# Nanobody mutations against a YbaB/EbfC family protein

The target was a YbaB/EbfC family DNA-binding protein from a Streptosporangiales bacterium.

Target sequence: MSALDDLQTKAQAARDALDTPEGVVSELDSETGDVAGRFVALGSETPAQVLQQAGSDALTRAREYLVQARGALDDYVAACEQAKGSGGD

Starting nanobody, numbered sequentially along the chain: QVQLVESGGGLVQAGGSLRLSCAASGFTFSSYTMHWYRQAPGKEREWVAAIGSSGGSTHYADSVKGRFTISRDNAKNTVYLQMNSLKPEDTAVYYCNVLIKNSNGGFRDYWGQGTQVTVSA

Computed backbone of the complex, before any changes:
Amino acid sequence: MSALDDLQTKAQAARDALDTPEGVVSELDSETGDVAGRFVALGSETPAQVLQQAGSDALTRAREYLVQARGALDDYVAACEQAKGSGGD
Amino acid sequence: QVQLVESGGGLVQAGGSLRLSCAASGFTFSSYTMHWYRQAPGKEREWVAAIGSSGGSTHYADSVKGRFTISRDNAKNTVYLQMNSLKPEDTAVYYCNVLIKNSNGGFRDYWGQGTQVTVSA
Repeated sequence: MSALDDLQTKAQAARDALDTPEGVVSELDSETGDVAGRFVALGSETPAQVLQQAGSDALTRAREYLVQARGALDDYVAACEQAKGSGGD
Repeated sequence: QVQLVESGGGLVQAGGSLRLSCAASGFTFSSYTMHWYRQAPGKEREWVAAIGSSGGSTHYADSVKGRFTISRDNAKNTVYLQMNSLKPEDTAVYYCNVLIKNSNGGFRDYWGQGTQVTVSA
């Protein structure tokens, strides 16, 4: 029982830690758009296009990976709960 | 259907306060980080704050730190934004947001309709 509780606690802590990078990635995505807009205003369309492409591709993947990691840790916690209910039955 | 409905916006004088609410439905609210964004006229949408699924982890943009507080009530499926010491620069439409993994394995951002906040000088 306490061993399963310990695993669950660590998984929950790891899950909660994902909130910070998700917030930072969201802010970075917004700032990327602002910077790209300044390049366009200056007539520098190639740097703007490169930056906007990188933001759209890489930051979108980063956000999705963070959601997926959270979901996997939730699945792990659910497995710990199932193991507690299945023990000795 | 995932649905996010913001409320609580309005007109307020600088230095005043407002509390926004976002009622969520159609997904397991307690499993997801919730976000507030805002968009002023002619500007890109700006991230404001995030709150982790249990409510214990909060994050803020530098422009709002110390003035805004994000909170959530998982029993009511609602996220809140308490906005104090409001400035004209806070004038925007405020949106709540969640990124969800769909059953087919894809991901989708969901947005509410937004609530207008106007801060007069």

Nothing was measured experimentally; all structures and binding outcomes were computed predictions.

## 1. Gly52Thr

Seemingly, the Gly52Thr candidate had lower predicted affinity than the starting design, which remained the working design. In CDR2, Gly52 had only grazed target Asp19. Threonine added a branched side chain there, but the candidate could not be placed reliably on the target, so contacts offered no explanation.

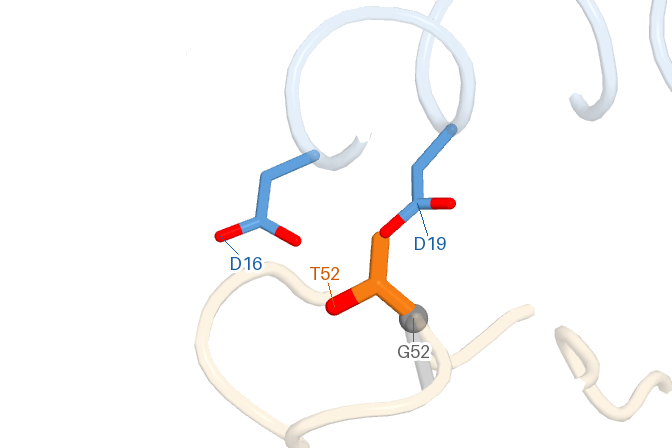
Gly52Thr overlaid on the earlier pose near target Asp16 and Asp19, with the old residue gray, the new one orange and target residues blue. The close-ups each come from a single predicted structure, whose polar contacts are dashed; the text counts only contacts that most of the models share.

## 2. Leu99Lys and Lys101Phe

With Leu99Lys and Lys101Phe, the predicted outcome was a looser binder than the working design. In CDR3, Leu99 had rested against target Arg63, Glu64 and Val67, while Lys101 hydrogen-bonded to target Gln68. No dependable pose emerged. Putting charge into a hydrophobic contact or removing the hydrogen-bond donor could each have been responsible.

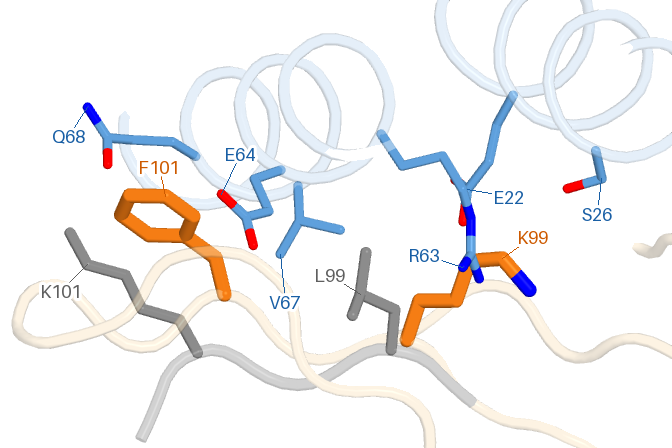
Leu99Lys and Lys101Phe overlaid on the earlier pose near target Arg63, Glu64, Val67 and Gln68.

## 3. His59Arg and Asn97Tyr

Predicted binding after His59Arg and Asn97Tyr was weaker. His59 in CDR2 had lain against target Thr20, and Asn97 in CDR3 had brushed target Arg63. Both replacements were larger and may have crowded the interface, although the uncertain pose left this unconfirmed.

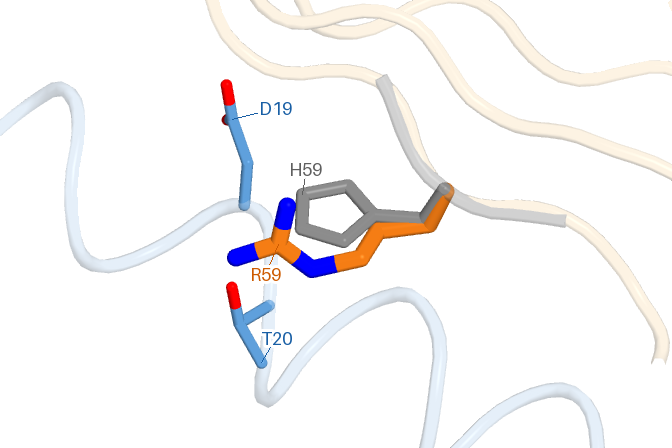
His59Arg overlaid on the earlier pose beside target Asp19 and Thr20.

## 4. Tyr32Lys, Ile51Phe, Phe107Tyr and Asp109Met

The binder with Tyr32Lys, Ile51Phe, Phe107Tyr and Asp109Met was predicted to underperform the working design. Tyr32 in CDR1 had skimmed target Val67, and Ile51 in CDR2 had no lasting contact. In CDR3, Phe107 had covered target Glu64 and Val67, and Asp109 had formed a salt bridge with target Arg63. Methionine could not keep that bridge, but with the pose unresolved, no single cause stood out.

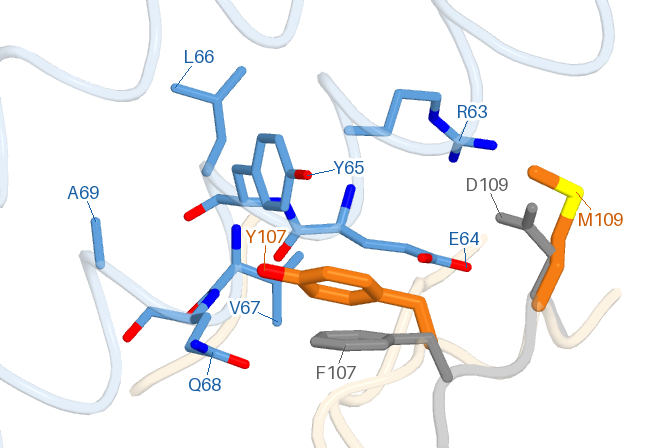
Phe107Tyr and Asp109Met overlaid on the earlier pose near target Arg63, Glu64 and Val67.

## 5. Ser31Asp, Ser53Gly, Ser54Ile and Phe107Tyr

After Ser31Asp, Ser53Gly, Ser54Ile and Phe107Tyr, the modelled interface was plausibly less stable. The backbone of CDR1 Ser31 and the CDR2 residue Ser53 had both hydrogen-bonded to target Arg15, while Ser54 lay at the edge of target Asp16. Tyrosine again added a hydroxyl to the ring facing target Glu64 and Val67. Without a reliable pose, these effects could not be separated.

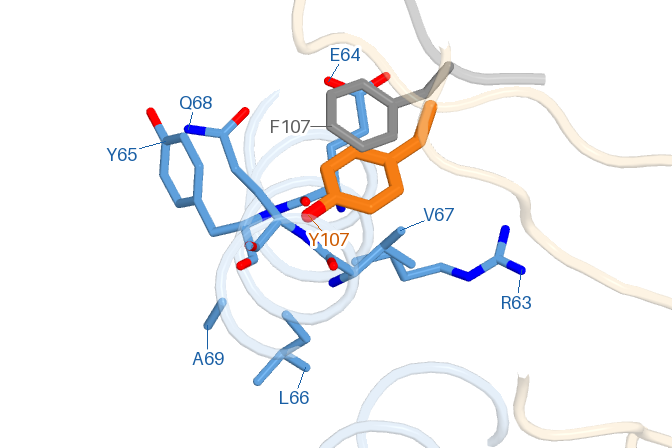
Phe107Tyr overlaid on the earlier pose near target Glu64, Val67 and Gln68.

## 6. Ser54Ala and Leu99Gln

I'd call Ser54Ala with Leu99Gln a predicted loss for binding. Ser54 had scarcely reached target Asp16, whereas Leu99 had nestled against target Val67 and the side chains of Arg63 and Glu64. No convincing pose was found. A polar amide replacing leucine seemed the likelier cause, though it was not tested alone.

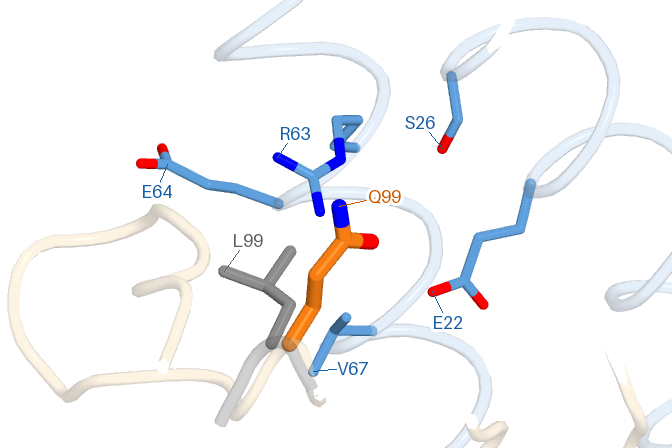
Leu99Gln overlaid on the earlier pose near target Arg63, Glu64 and Val67.

## 7. Lys101Arg and Phe107Met

The candidate with Lys101Arg and Phe107Met appeared to have much higher predicted affinity, and it became the working design. Arg101 kept lysine's hydrogen bond to target Gln68 and also lay along target Gln68 and Gly71, hydrogen-bonded to the Gly71 backbone and formed a salt bridge with target Asp75. Its long reach and multiple donors probably suited this stretch of helix.

Flexible Met107 retained phenylalanine's contacts with target Glu64 and Val67 and added Gln68. Elsewhere, binder His59 gained a hydrogen bond and packing with target Glu27, the binder Gly105 backbone bonded to target Gln68, and binder Ser53 lost its bond to target Arg15. The two mutations shared the credit.

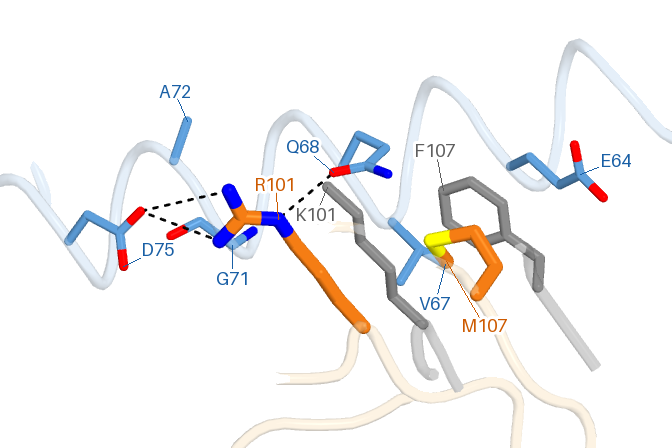
Lys101Arg and Phe107Met with target Glu64, Val67, Gln68, Gly71 and Asp75.

## 8. Ser31Val and Tyr32Phe

For Ser31Val and Tyr32Phe, the prediction was a much looser binder than the working design. Ser31 had hydrogen-bonded to target Arg15 through both backbone and side chain, and Tyr32 had only brushed target Val67. Both mutations removed a hydroxyl from CDR1, and the pose became uncertain. Losing serine's bond may have contributed.

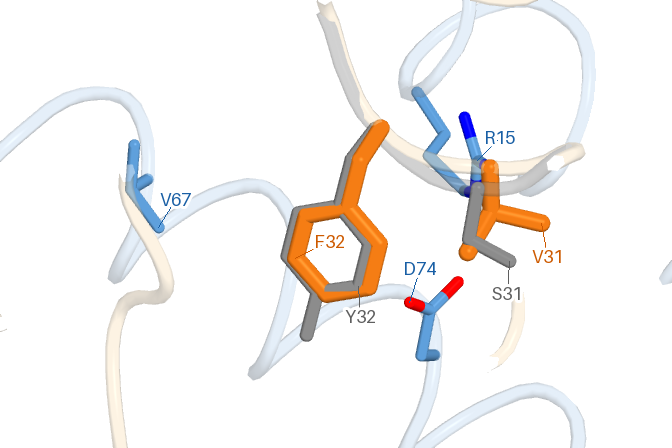
Ser31Val and Tyr32Phe overlaid on the earlier pose near target Arg15, Val67 and Asp74.

## 9. Thr33Val

Predicted binding after Thr33Val was stronger, and the mutation joined the working design. Thr33 in CDR1 had hydrogen-bonded to target Glu22. Valine, similar in shape but nonpolar, instead pressed against target Asp19 and Glu22.

Binder His35 now hydrogen-bonded to target Glu22, and framework Lys65 formed a salt bridge with target Glu27. Packing was lost between binder Ser57 and target Asp19, and between binder His59 and target Glu27. Valine probably paid off because a neighbor took over the polar role.

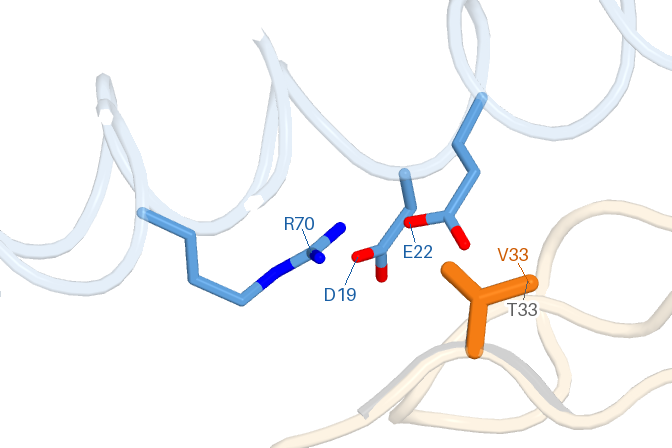
Thr33Val with target Asp19, Glu22 and Arg70.

## 10. Leu99Phe

The Leu99Phe binder was predicted to fall far short of the working design. Leucine had fitted against target Arg63, Glu64 and Val67, whereas phenylalanine yielded no trustworthy pose. This isolated mutation suggested that hydrophobicity was insufficient and that the site also needed leucine's size and shape.

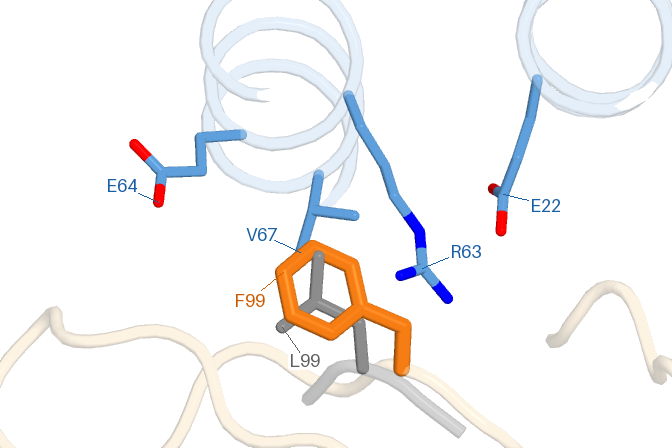
Leu99Phe with target Glu22, Arg63, Glu64 and Val67.

## 11. Ser103Asp

After Ser103Asp, the modelled interface was plausibly about as stable as before. Neither residue at this CDR3 position made lasting contact with the target, so the new charge presumably faced solvent. Binder Met107 lost its contact with target Glu64 without evident cost. The mutation was not kept.

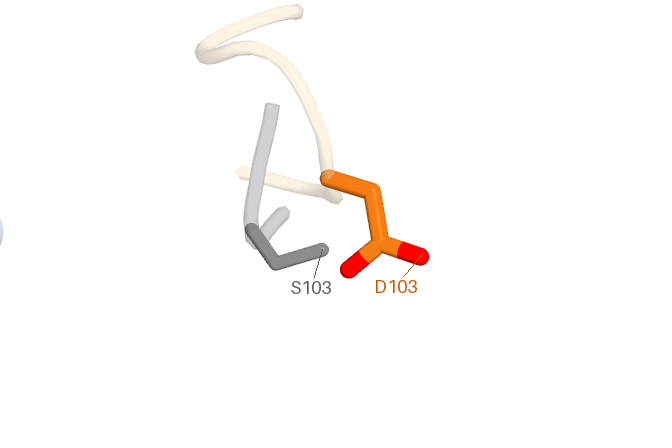
Ser103Asp, with no target residue close enough to be drawn.

## 12. Ser31Glu, Gly52Asp, Ser57Thr and Leu99Ala

I'd call Ser31Glu, Gly52Asp, Ser57Thr and Leu99Ala together a large predicted loss for binding. The Ser31 backbone had bonded to target Arg15, while Gly52 and Ser57 had lightly touched target Asp19, with Ser57 also near target Thr20. No reliable pose emerged. Aspartate may have repelled target Asp19, and alanine probably left a gap against target Arg63, Glu64 and Val67, but neither was isolated.

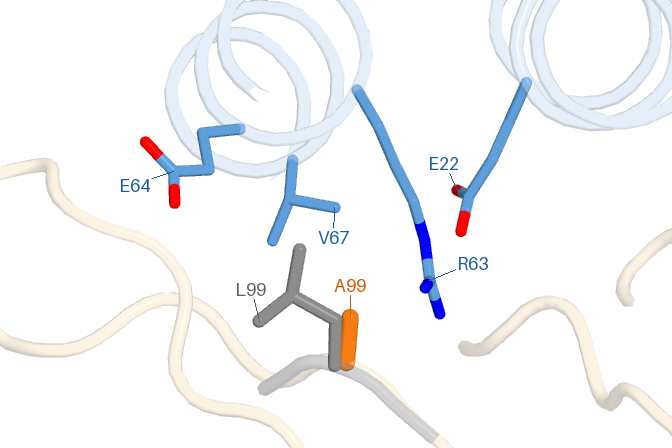
Leu99Ala overlaid on the earlier pose near target Arg63, Glu64 and Val67.

## 13. Tyr32Asn, Gly52Thr, Thr58Ser and Asp109Tyr

Seemingly, Tyr32Asn, Gly52Thr, Thr58Ser and Asp109Tyr raised predicted affinity, and all were carried into the working design. Asp109 had by then kept only a glancing contact with target Arg63. Tyr109 laid its ring against target Glu64 and hydrogen-bonded to it, a role poorly suited to an acidic residue.

Thr52 rested on target Asp19, which glycine had hardly reached. Asn32 grazed target Arg70 where tyrosine had no steady contact, and position 58 stayed unengaged. Framework Tyr37 gained a hydrogen bond to target Arg63, and binder His59 again lay against target Glu27. No mutation could be credited alone. Gly52Thr had been unfavorable in the starting design, so its effect may have depended on the other changes.

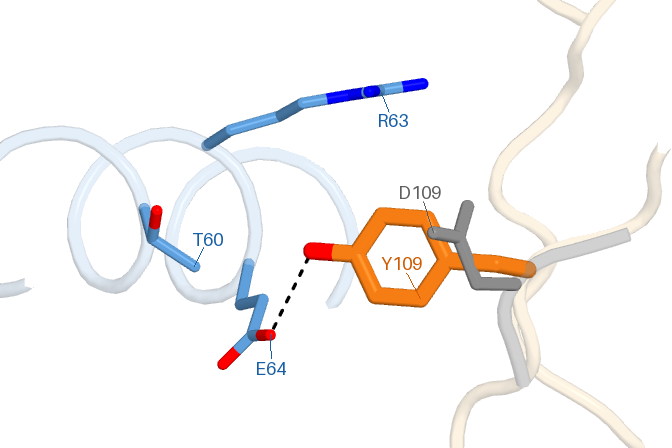
Asp109Tyr with target Thr60, Arg63 and Glu64.

## 14. Ser31Ile, Leu99Asn, Arg101Leu and Tyr109Ala

With Ser31Ile, Leu99Asn, Arg101Leu and Tyr109Ala, the computed outcome was a far looser binder than the working design, with no dependable pose. Leucine could not reproduce Arg101's bonds to target Gln68, Gly71 and Asp75, nor alanine Tyr109's hold on target Glu64. Asparagine put a shorter, polar group against target Val67, and isoleucine added bulk by target Arg15. Several losses probably compounded.

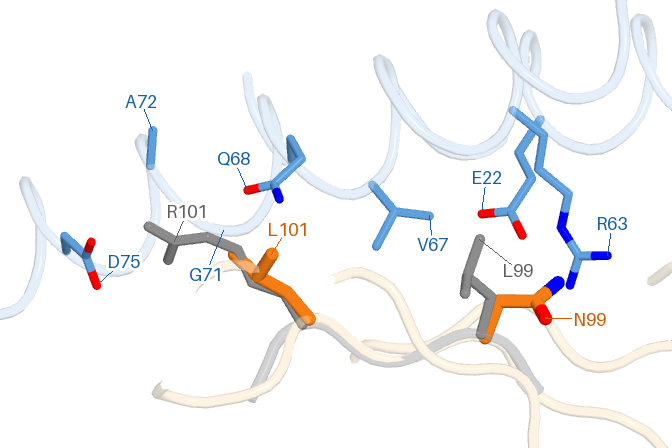
Arg101Leu and Leu99Asn overlaid on the earlier pose near target Arg63, Val67, Gln68, Gly71 and Asp75.

## 15. Thr52Gly, Ser58Thr, Met107Phe and Tyr109Phe

Predicted binding after Thr52Gly, Ser58Thr, Met107Phe and Tyr109Phe was much weaker. Gly52 gave up most of threonine's contact with target Asp19, and Phe109, lacking the hydroxyl, left target Glu64 for Arg63. Phe107 touched the same target residues as methionine, position 58 remained out of contact, and binder His59 gained contact with target Thr20. The changes at 52 and 109 offered the most visible explanation, though neither was isolated.

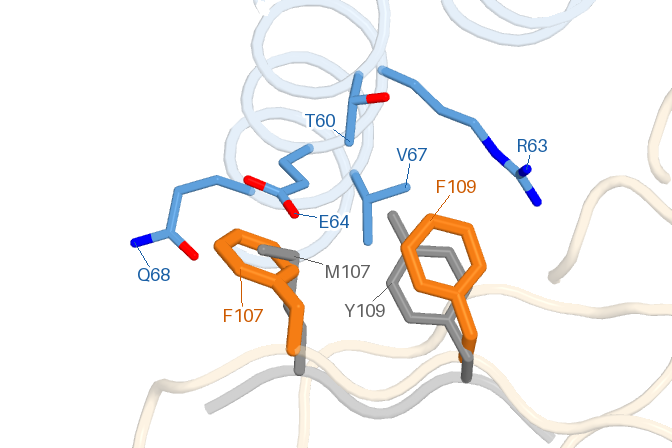
Met107Phe and Tyr109Phe with target Arg63, Glu64, Val67 and Gln68.

## 16. Ser53Arg

The binder with Ser53Arg was predicted to underperform the working design. Ser53 had hydrogen-bonded to target Asp19 through its backbone and side chain. Arginine kept the backbone bond and formed salt bridges with target Asp16 and Asp19, but also pressed against the like-charged target Arg15 and Arg70.

Binder Ser31 lost its backbone bond to target Arg15, and binder His59 its packing with target Glu27. Repulsion and displacement probably outweighed the new salt bridges.

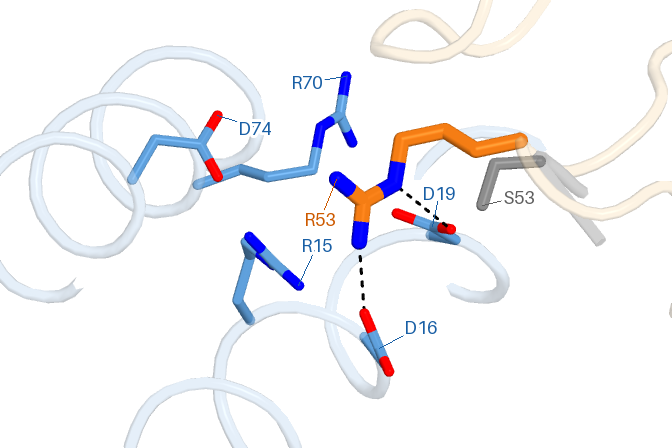
Ser53Arg with target Arg15, Asp16, Asp19 and Arg70.

## 17. Asn102Asp

After Asn102Asp, the computed interface was plausibly about as stable as before. Neither the amide nor the acid at this CDR3 position engaged the target steadily, which fitted the lack of effect. The working design kept asparagine.

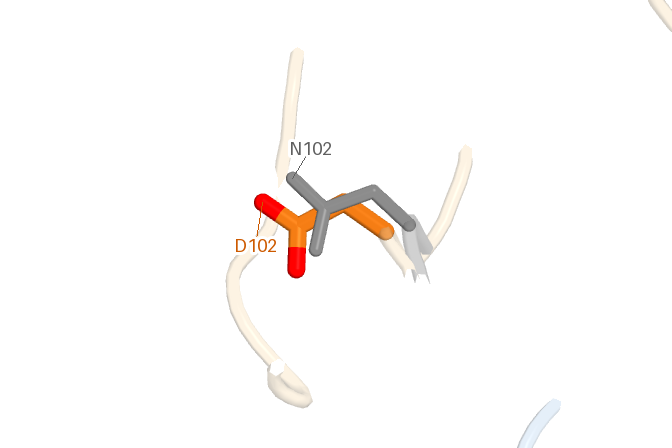
Asn102Asp, with no target residue near enough to be drawn.

## 18. Ser103Asp and Arg108Ser

I'd call Ser103Asp with Arg108Ser roughly neutral for predicted binding. Both CDR3 positions lacked lasting target contacts before and after, which probably explained why a more negative loop made little difference. Neither mutation was kept.

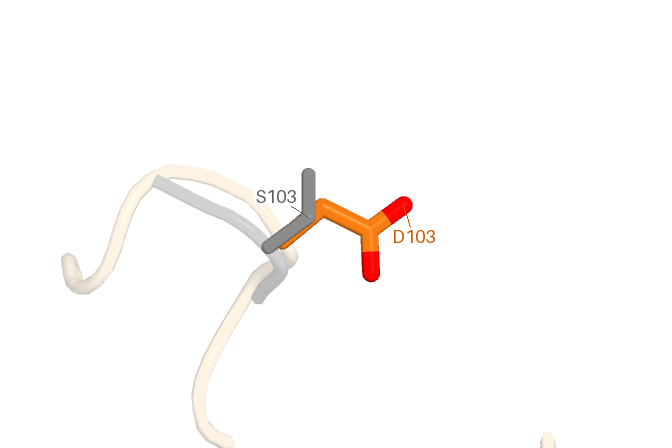
Ser103Asp, with no target residue within drawing range.

## The final design

Candidate 13 was the best overall, with a confidently modelled interface and much stronger predicted binding than the start. It carried Tyr32Asn, Thr33Val, Gly52Thr, Thr58Ser, Lys101Arg, Phe107Met and Asp109Tyr.

Final sequence: QVQLVESGGGLVQAGGSLRLSCAASGFTFSSNVMHWYRQAPGKEREWVAAITSSGGSSHYADSVKGRFTISRDNAKNTVYLQMNSLKPEDTAVYYCNVLIRNSNGGMRYYWGQGTQVTVSA

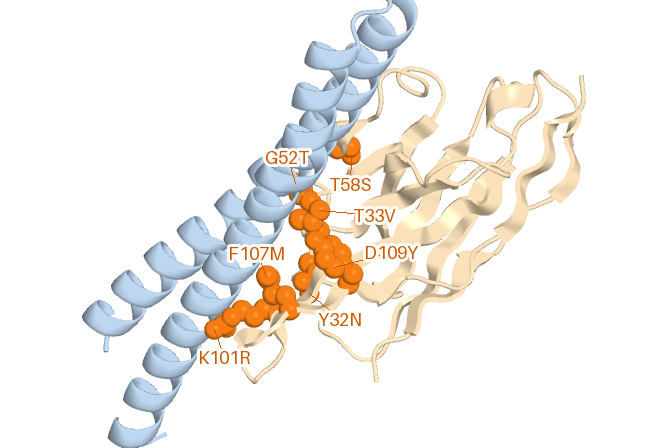
The final complex, with the target pale blue, the binder pale orange and the side chains that differ from the start as orange spheres.

## What the predictions favored

Along the target helix from Arg63 to Asp75, the predictions favored a close-fitting aliphatic residue surrounded by hydrogen-bonding partners. Binder Leu99 and Met107 covered target Val67 and its neighbors, Arg101 reached target Gln68, Gly71 and Asp75, and Tyr109 supplied a ring and hydroxyl to target Glu64. Binder His35, Tyr37 and Asn97 hydrogen-bonded to target Arg63.

Around target Arg15, Asp19 and Glu22, they favored compact side chains: serines at binder positions 31 and 53 for hydrogen bonds, Val33 for packing, and Thr52 in the company of the later mutations. Binder Trp47, His59 and Lys65 met the surface around target Glu27. Framework Asp62 sat near the like-charged target Glu27, Glu31 and Asp34, a possible liability that went untested.

The predictions argued against replacing binder Leu99, since every candidate that did so fared worse, although only phenylalanine was tested alone. They also disfavored arginine at binder position 53, between the target's own arginines. Charge changes at binder positions 102, 103 and 108, away from the target, offered no predicted gain.